The target is a nuclear transport factor 2 family protein from Actinomycetota.

Target sequence (its residues take no prefix): MAEPEIERLLARYCQRCDDGDWEAFAELFAVDARFVVMGRTSEGRAAIRAFLEGSMPPERRGKHLIAQSDVEVDASGDTAFAVTDFTFVAKVDGGYAITSAGRYHDDLRRDAGGEWRFARREIRFL

Starting antibody Fv (heavy H: and light L:, each numbered sequentially): VH: EVQLQESGAELMKPGASVKISCKATGYDLSLAANEWIKQRPGHSLEWIGEIFALLDLTYYNEKVKGKVTFTADASSNTAYMQLSSLTSEDSAVYYCARSTDDGVYWGQGTTLTVSS VL: DIELTQSPATLSVTPGDSVSLSCRASQSVGYNLHWYQQKSHESPRLLIKYADELDSGIPSRFSGSGSGTDFTLSINSVETEDFGVYFCQQKYGLPYTFGGGTKLDIK

This is the structural model for those sequences.
């Protein structure tokens, strides 16, 4: 069953990004993966990490919260698409605030070792 | 329809500072990479840098280190580029552009002339 | 910086001719190569994004191809409105860079 493994991948993106675990975060992506936001594409693990790490310095960290993903595994069993709504919650004076929301559009690929990874993630902010 | 309107032409003396504005209608600046591009007469386009206001993320071309500062004001939907310590090499047309999920939109350009 | 080399520098053609413009990158930029048109005294206009995707509202006589280091913009049956300068741009690596341009002139 590919969907539980895919759901774990989607959750780990949020947790590793939120924790600033950039080495483990980068491993969630295929070596040739693309990350797309606002007309910009980061290609490969190093560029993707550099973009996300730059956008999430320790003082601005919070929680990426995702809703249940709409996952469709291709007939091959080796590729999939996922669409996931997200919100980002930041700590603010005396509480927490949602500071962004949007949708992830994902192309996913299973590597030779059977591990699911992002081949492409596009973020569309609300 | 998305439209980007830049501030008008500027005539400046060496050593001064100038702030160029780029106001958009029809698209929220927070949903775009807000880019600045320089073009000297008879030359190609030169990417100066970009600001992602929603992400609080700014990238500058190393060639402009210390010369430019980007800011953005979400309430007026306006991005700004400040150039400092002007020299004749800063004389150019400066374009703002917004890279969005739907495409790239360009301002009309701001002509900056720096002369003694 | 990733250098983009455009050729030819100038291309003189008659309306109705078909042309191809070349852009070569100093290293692979994948598909993250974009084409712009700039007419005299105007802002650049995006034609092709991601090597081969026609931007909205661009005539179908324009097409793009290539990946990695070698890219081509093709114009089938050039019209008088097509004269101007064409730039390629890579958005693969910072700083983003433009080619030197190809001027398309009426013969």
């Amino acid at each position: 069953m590919a969907e539980p493994e895919i759901e774990r991948l989607l959750a780990r993106y949020c947790q590793r990004c939120d924790d600033g675990d950039w080495e483990a975060f980068a491993e969630l992506f295929a070596v040739d993966a693309r990350f797309v936001v606002m007309g910009r594409t980061s290609e490969g693990r190093a560029a993707i990490r550099a973009f996300l790490e730059g956008s999430m310095p320790p003082e601005r960290r919070g929680k990426h919260l995702i809703a249940q993903s709409d996952v469709e595994v291709d007939a091959s069993g080796d590729t999939a698409f996922a669409v996931t709504d997200f919100t980002f919650v930041a700590k603010v004076d005396g509480g927490y605030a949602i500071t962004s929301a949007g949708r992830y559009h994902d192309d996913l690929r299973r590597d030779a070792g059977g591990e699911w990874r992002f081949a492409r993630r596009e973020i569309r902010f609300l | 329809e998305v439209q980007l309107q830049e501030s008008g032409a500027e005539l400046m003396k060496p050593g001064a500072s100038v702030k160029i504005s780029c106001k958009a209608t029809g698209y929220d600046l927070s949903l775009a990479a807000n880019e600045w591009i320089k073009q000297r007469p008879g030359h190609s386009l030169e990417w100066i840098g970009e600001i992602f206001a929603l992400l609080d993320l700014t990238y500058y071309n190393e060639k402009v280190k210390g010369k430019v500062t980007f800011t953005a004001d979400a309430s007026s939907n306006t991005a700004y580029m400040q150039l400092s310590s002007l020299t004749s090499e800063d004389s150019a047309v400066y374009y703002c552009a917004r890279s969005t999920d739907d495409g790239v939109y360009w301002g009309q350009g701001t002509t900056l002339t720096v002369s003694s | 910086d990733i250098e983009l080399t455009q050729s030819p520098a100038t291309l003189s053609v008659t309306p109705g001719d078909s042309v191809s413009l070349s852009c070569r990158a100093s290293q692979s930029v994948g598909y993250n190569l974009h084409w712009y048109q700039q007419k005299s005294h105007e802002s650049p206009r995006l034609l092709i994004k991601y090597a081969d995707e026609l931007d909205s509202g661009i005539p179908s006589r324009f097409s793009g191809s290539g990946s990695g280091t070698d890219f081509t913009l093709s114009i089938n049956s050039v019209e008088t409105e097509d004269f101007g300068v064409y730039f390629c741009q890579q958005k693969y690596g910072l700083p983003y860079t433009f080619g030197g341009g190809t001027k398309l002139d009426i013969k």

All structures and mutation effects here are inferred by computation, not measured.

H:Y59 in CDR-H2 rests against R40, and H:T100 in CDR-H3 grazes M38 and G39. Would H:Y59W + H:T100L lose grip on the target?

Prediction: Yes, its grip would loosen. Neither new residue keeps a steady contact, the pose shifts, and H:L54 leaves M38 and F125. Either larger side chain may be a poor fit.

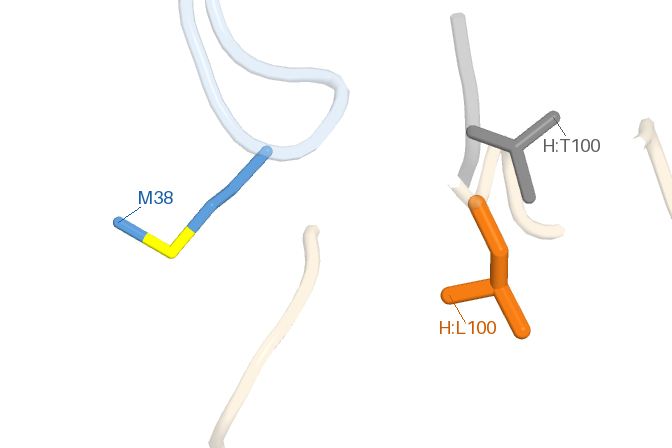
H:T100L near M38, with the old side chain gray, the new one orange and the target blue. Throughout, dashed lines are the polar contacts of just the one model drawn; the discussion ignores those that don't recur across predictions.

H:F52 in CDR-H2 lies against M38, R40 and F51, while L:G30 in CDR-L1 skims E43. Is H:F52L + L:G30S a stronger or weaker binder than the baseline?

Prediction: Neither, about on par. Leucine keeps M38 and F51 but gives up R40, and serine hydrogen-bonds to E43. The changes may be minor or may cancel.

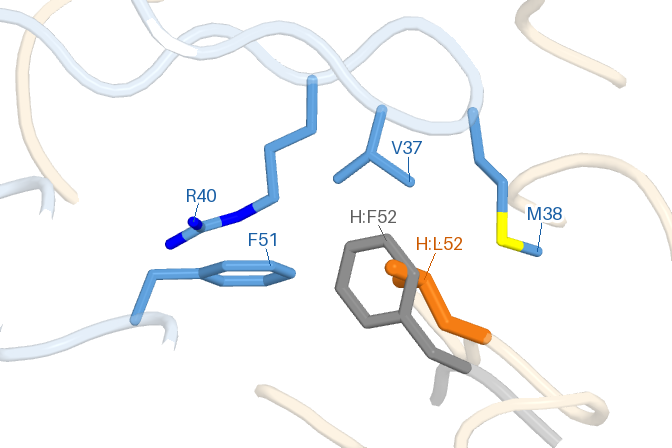
H:F52L with V37, M38, R40 and F51.

H:S30 in CDR-H1 only brushes M38. Is H:S30T a gain or a loss for binding?

Prediction: Seemingly a loss. Threonine makes the same faint contact, but H:L55 leaves F51 and H:D101 loses its hydrogen bond to the M38 backbone. The added methyl may disturb neighboring loops.

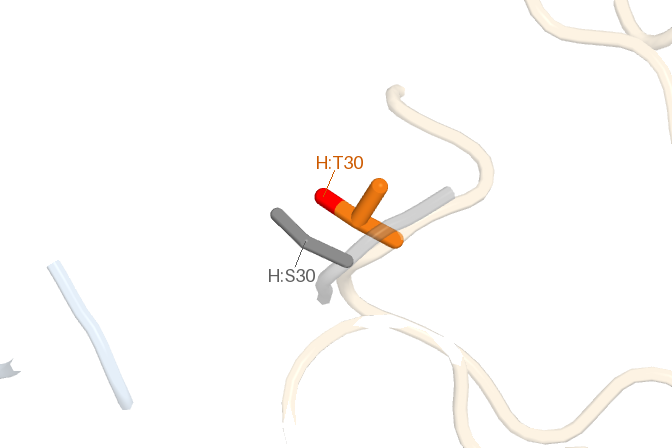
H:S30T, with no target residue close enough to draw.

H:A32 in CDR-H1 sits at the edge of M38, which H:F52 contacts along with R40 and F51. Does H:A32E + H:F52Y tighten or loosen the modelled complex?

Prediction: It loosens the complex. Tyrosine keeps those partners, glutamate finds no charged one, and CDR-H2 contacts rearrange. Either new polar group could be unwelcome beside the nonpolar M38.

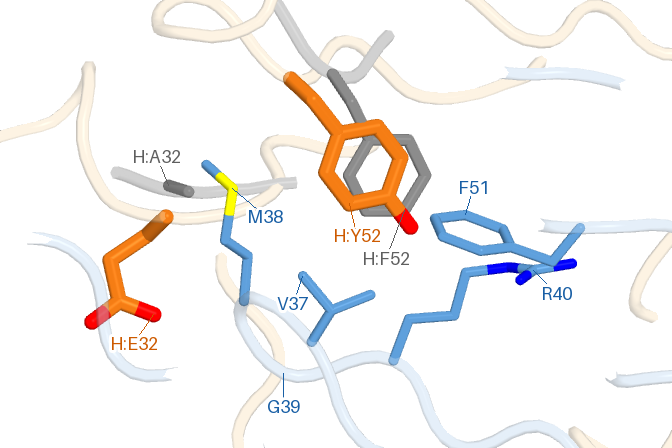
H:A32E + H:F52Y with V37, M38, G39, R40 and F51.

H:L54 in CDR-H2 nestles against M38 and F125. Would H:L54G weaken the hold on the target?

Prediction: Yes, the hold would slacken. Glycine makes no lasting contact. Although H:L55 picks up M38, that apparently cannot replace a leucine covering this hydrophobic surface.

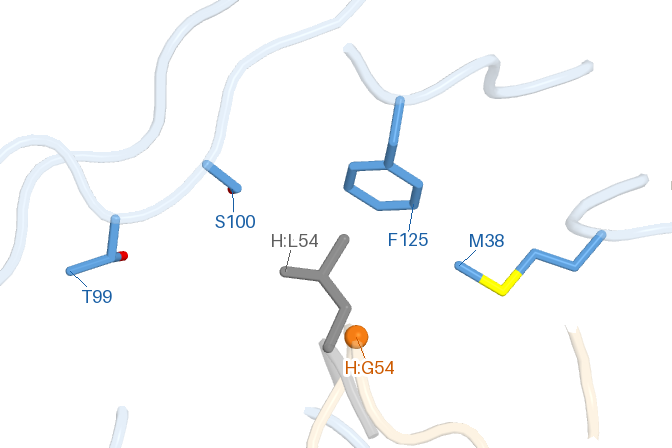
H:L54G with M38, T99, S100 and F125.

L:Y50 in CDR-L2 hydrogen-bonds to T41. Does L:Y50F bind more strongly or more weakly than the baseline?

Prediction: More weakly. The ring lies against R34 and T41 but has no hydroxyl to bond with, and H:L55 slips off F51. The hydrogen bond probably helps position this design.

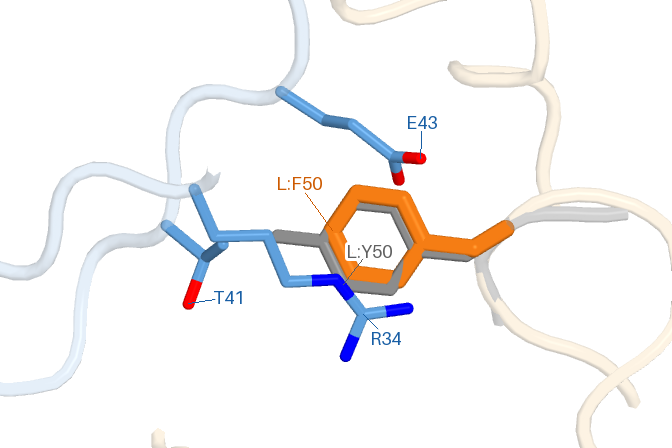
L:Y50F with R34, T41 and E43, the old binder laid onto the new pose.

H:F52 touches M38, R40 and F51. H:D101 in CDR-H3 bonds to the M38 backbone and leans on R124, close to the like-charged E122. Does binding gain or lose from H:F52L + H:D101N?

Prediction: It appears to gain, and this candidate becomes the baseline. Leucine retains M38 and F51. Asparagine hydrogen-bonds to E122 and the backbones of M38, G39 and I123, and touches V36 and V37. Replacing a repelled carboxylate with an amide that can donate hydrogen bonds is the likelier cause, though neither mutation is tested alone.

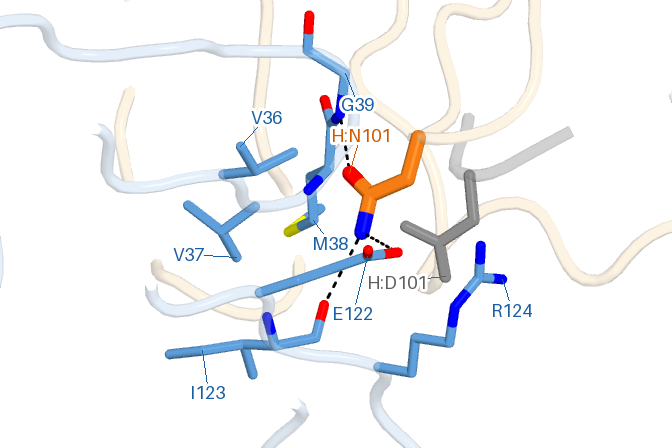
H:D101N with V36, V37, M38, G39, E122, I123 and R124.

H:A33 in CDR-H1 just reaches M38, and H:Y59 lies along R40. In the model, does H:A33E + H:Y59E make the complex tighter or looser?

Prediction: Much looser. H:E33 forms a salt bridge with R124 and H:E59 with R40, but in a different pose. These charge pairs probably come at the expense of the original fit.

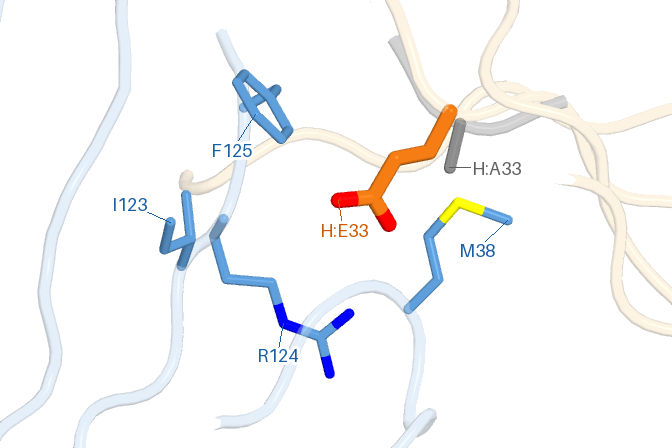
H:A33E with M38, I123, R124 and F125, the old binder laid onto the new pose.

H:A32 grazes M38, while H:N101 bonds to E122 and the backbones of M38, G39 and I123. Would H:A32G + H:N101T cost the antibody grip?

Prediction: Yes, its grip would weaken. Glycine still skims M38, but threonine keeps only E122. The lost backbone bonds are a plausible cause, though glycine could also make CDR-H1 more flexible.

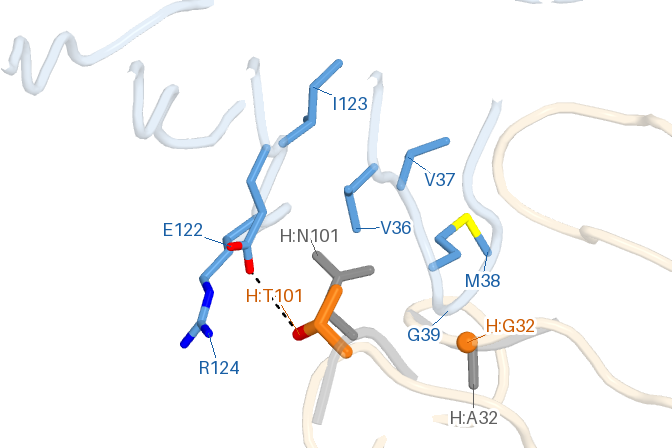
H:A32G + H:N101T with V36, V37, M38, G39, E122, I123 and R124.

H:A32 has only its faint contact with M38. Is H:A32F a stronger or weaker binder than the baseline?

Prediction: Far weaker. The ring presses against M38, but H:N101 loses V37 and its bond to the M38 backbone, and H:Y59 leaves R40. The bulk likely pushes more valuable contacts apart.

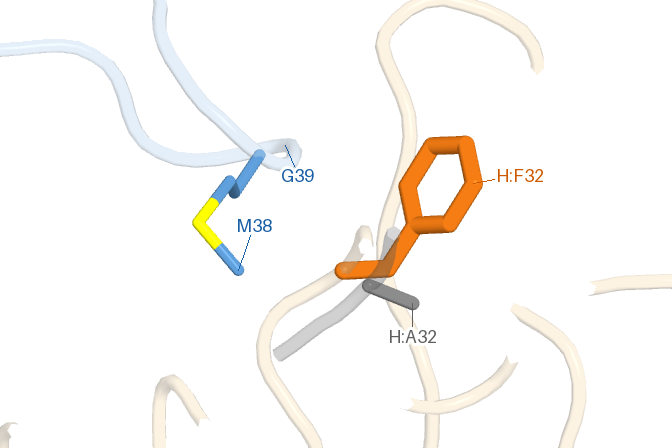
H:A32F with M38 and G39.

L:N32 in CDR-L1 hydrogen-bonds to the T41 backbone. Would you call L:N32L a gain or a loss for binding?

Prediction: Seemingly a gain, and it joins the baseline. Leucine settles against T41, while H:L54 gains S100 and a backbone hydrogen bond with R60. The L:Y50 bond to T41, the L:Y96 bond to R40 and the H:D56 salt bridge with R60 all go. Nonpolar contact with T41 may seat the antibody better overall.

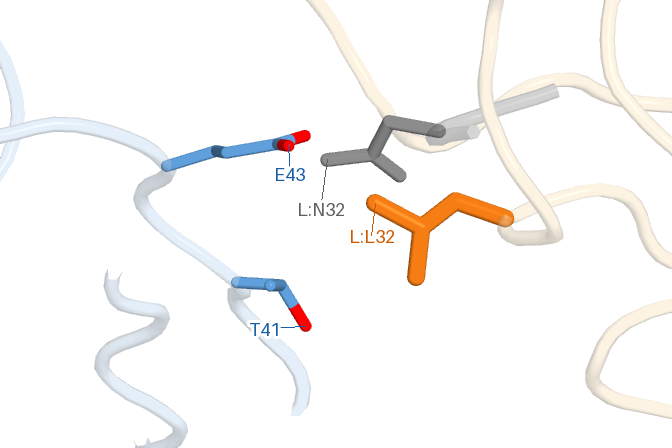
L:N32L with T41 and E43.

H:D56 in CDR-H2 rests on R60, and H:S99 in CDR-H3 brushes M38 and G39. Does H:D56G + H:S99T tighten or loosen the computed complex?

Prediction: Neither; it is about unchanged, so the baseline stays. Glycine hardly reaches R60, and threonine is as peripheral as serine. With its salt bridge already gone, the aspartate may contribute little.

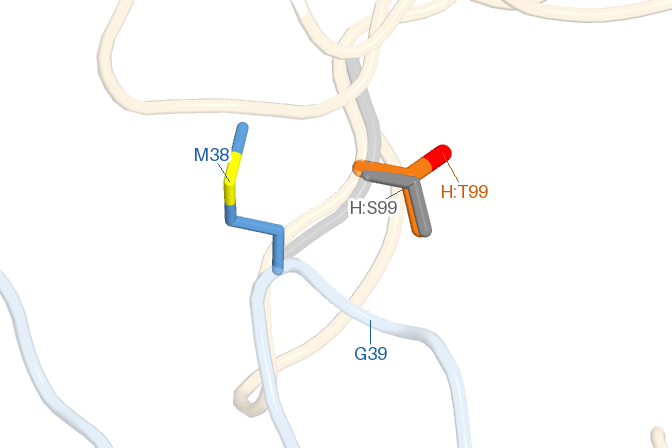
H:S99T with M38 and G39.

H:D56 contacts R60, whereas L:G30 now has no steady partner. If H:D56G + L:G30R were made, would it lose grip?

Prediction: Yes, its grip would loosen. Glycine again skims R60. Arginine forms a salt bridge with E43, but L:Y92 loses E43 and L:L94 loses R40. Since the previous candidate tolerates H:D56G, displacement of CDR-L3 by arginine is the likelier explanation.

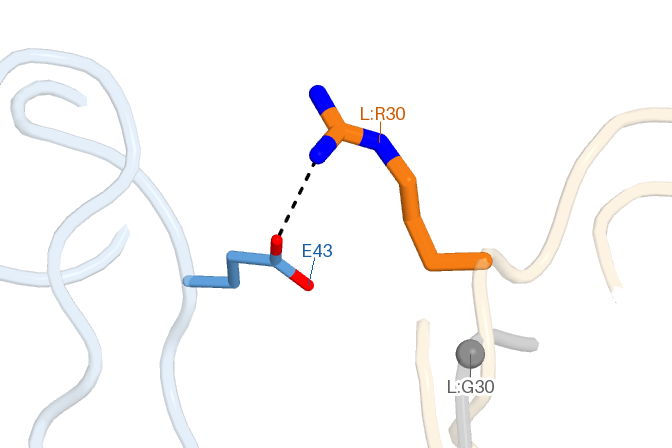
L:G30R with E43.

In CDR-L3, L:Y92 lies against E43 and L:L94 against R40. Is L:Y92K + L:L94D a stronger or weaker binder than the baseline?

Prediction: Stronger, and both mutations are carried forward. Lysine forms a salt bridge with E43, aspartate forms one with R40, and L:Y96 regains its hydrogen bond to R40. Complementary charges probably suit positions that already face these residues, though each mutation's share is unknown.

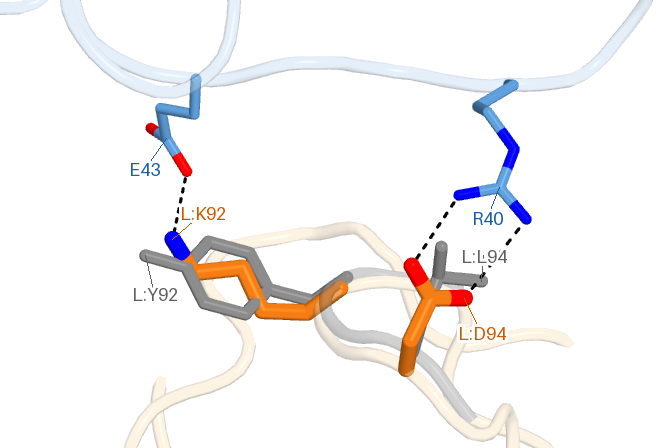
L:Y92K + L:L94D with R40 and E43.

H:Y59 still flanks R40. Is H:Y59F a gain or a loss for binding?

Prediction: Seemingly a wash, so tyrosine stays. Phenylalanine keeps R40 and also touches F51, suggesting that the hydroxyl is dispensable.

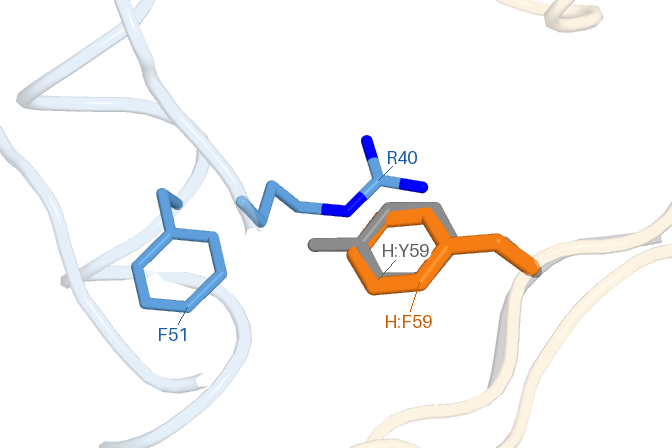
H:Y59F with R40 and F51.

H:L52 spans M38 and F51. Does H:L52V tighten or loosen the modelled complex?

Prediction: It loosens the complex. Valine loses F51 and scarcely meets M38, which H:L55 also leaves. It is probably too short to fill this hydrophobic space.

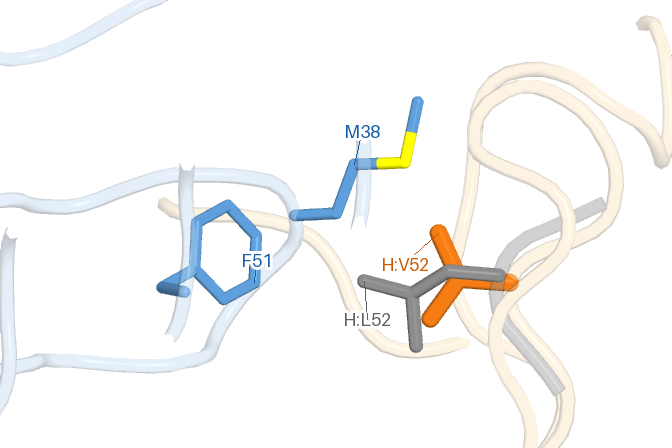
H:L52V with M38 and F51.

H:L31 in CDR-H1 grazes M38, F125 and L126, while H:L55 in CDR-H2 sits against M38, F51 and F125. Would H:L31V + H:L55N lose hold of the target?

Prediction: Yes, its hold would weaken. Valine contacts F125. Asparagine hydrogen-bonds to S55 and, through backbone, with R60, but abandons all three hydrophobic partners. That exchange is the likelier cost, although the mutations are not separated.

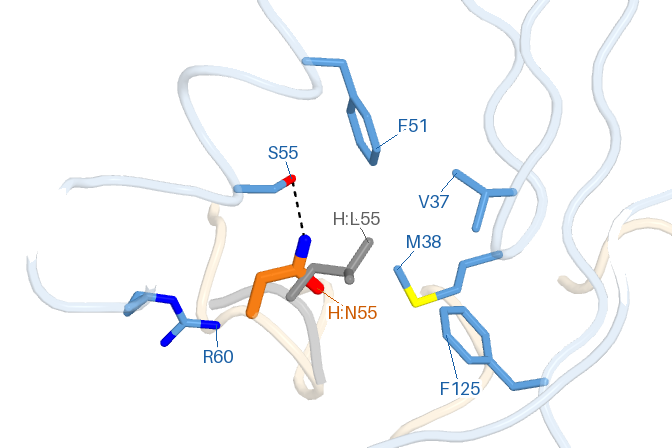
H:L55N with V37, M38, F51, S55, R60 and F125.

The best design carries H:F52L + H:D101N + L:N32L + L:Y92K + L:L94D. It is predicted to bind far better than the start, with a confidently modelled interface.

Final sequence: VH: EVQLQESGAELMKPGASVKISCKATGYDLSLAANEWIKQRPGHSLEWIGEILALLDLTYYNEKVKGKVTFTADASSNTAYMQLSSLTSEDSAVYYCARSTNDGVYWGQGTTLTVSS VL: DIELTQSPATLSVTPGDSVSLSCRASQSVGYLLHWYQQKSHESPRLLIKYADELDSGIPSRFSGSGSGTDFTLSINSVETEDFGVYFCQQKKGDPYTFGGGTKLDIK

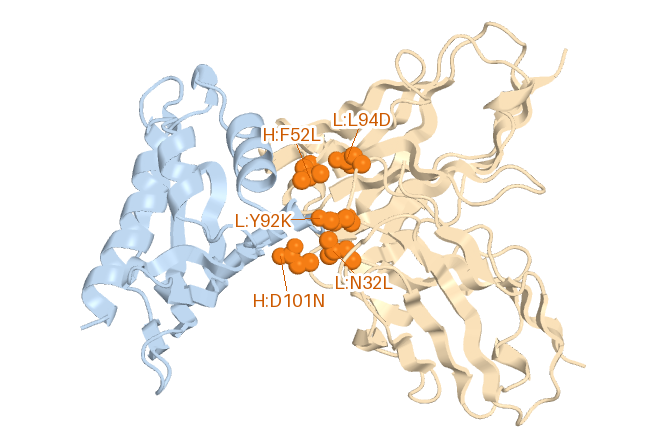
The final complex, target pale blue and binder pale orange, with side chains that differ from the start as orange spheres.

What do the predictions favor against this target?

They favor hydrophobic cover for M38, F51 and F125, supplied by leucines at H:52, H:54, H:55 and H:57. At H:101 they favor a neutral amide that bonds to E122 and the backbones of M38, G39 and I123, while neighboring H:D102 pairs with R124.

Along the strand bearing R40, T41 and E43, they favor leucine at L:32 against T41, a positive charge at L:92 for E43 and a negative charge at L:94 for R40. H:E50, L:Y96 and a tyrosine or phenylalanine at H:59 also surround R40.

They disfavor shortening H:L52 or H:L54, adding bulk at H:30 or H:32 and, less certainly, making H:55 polar. New salt bridges alone are no guarantee: the candidates that add them while changing the pose or displacing established contacts are predicted to bind more weakly.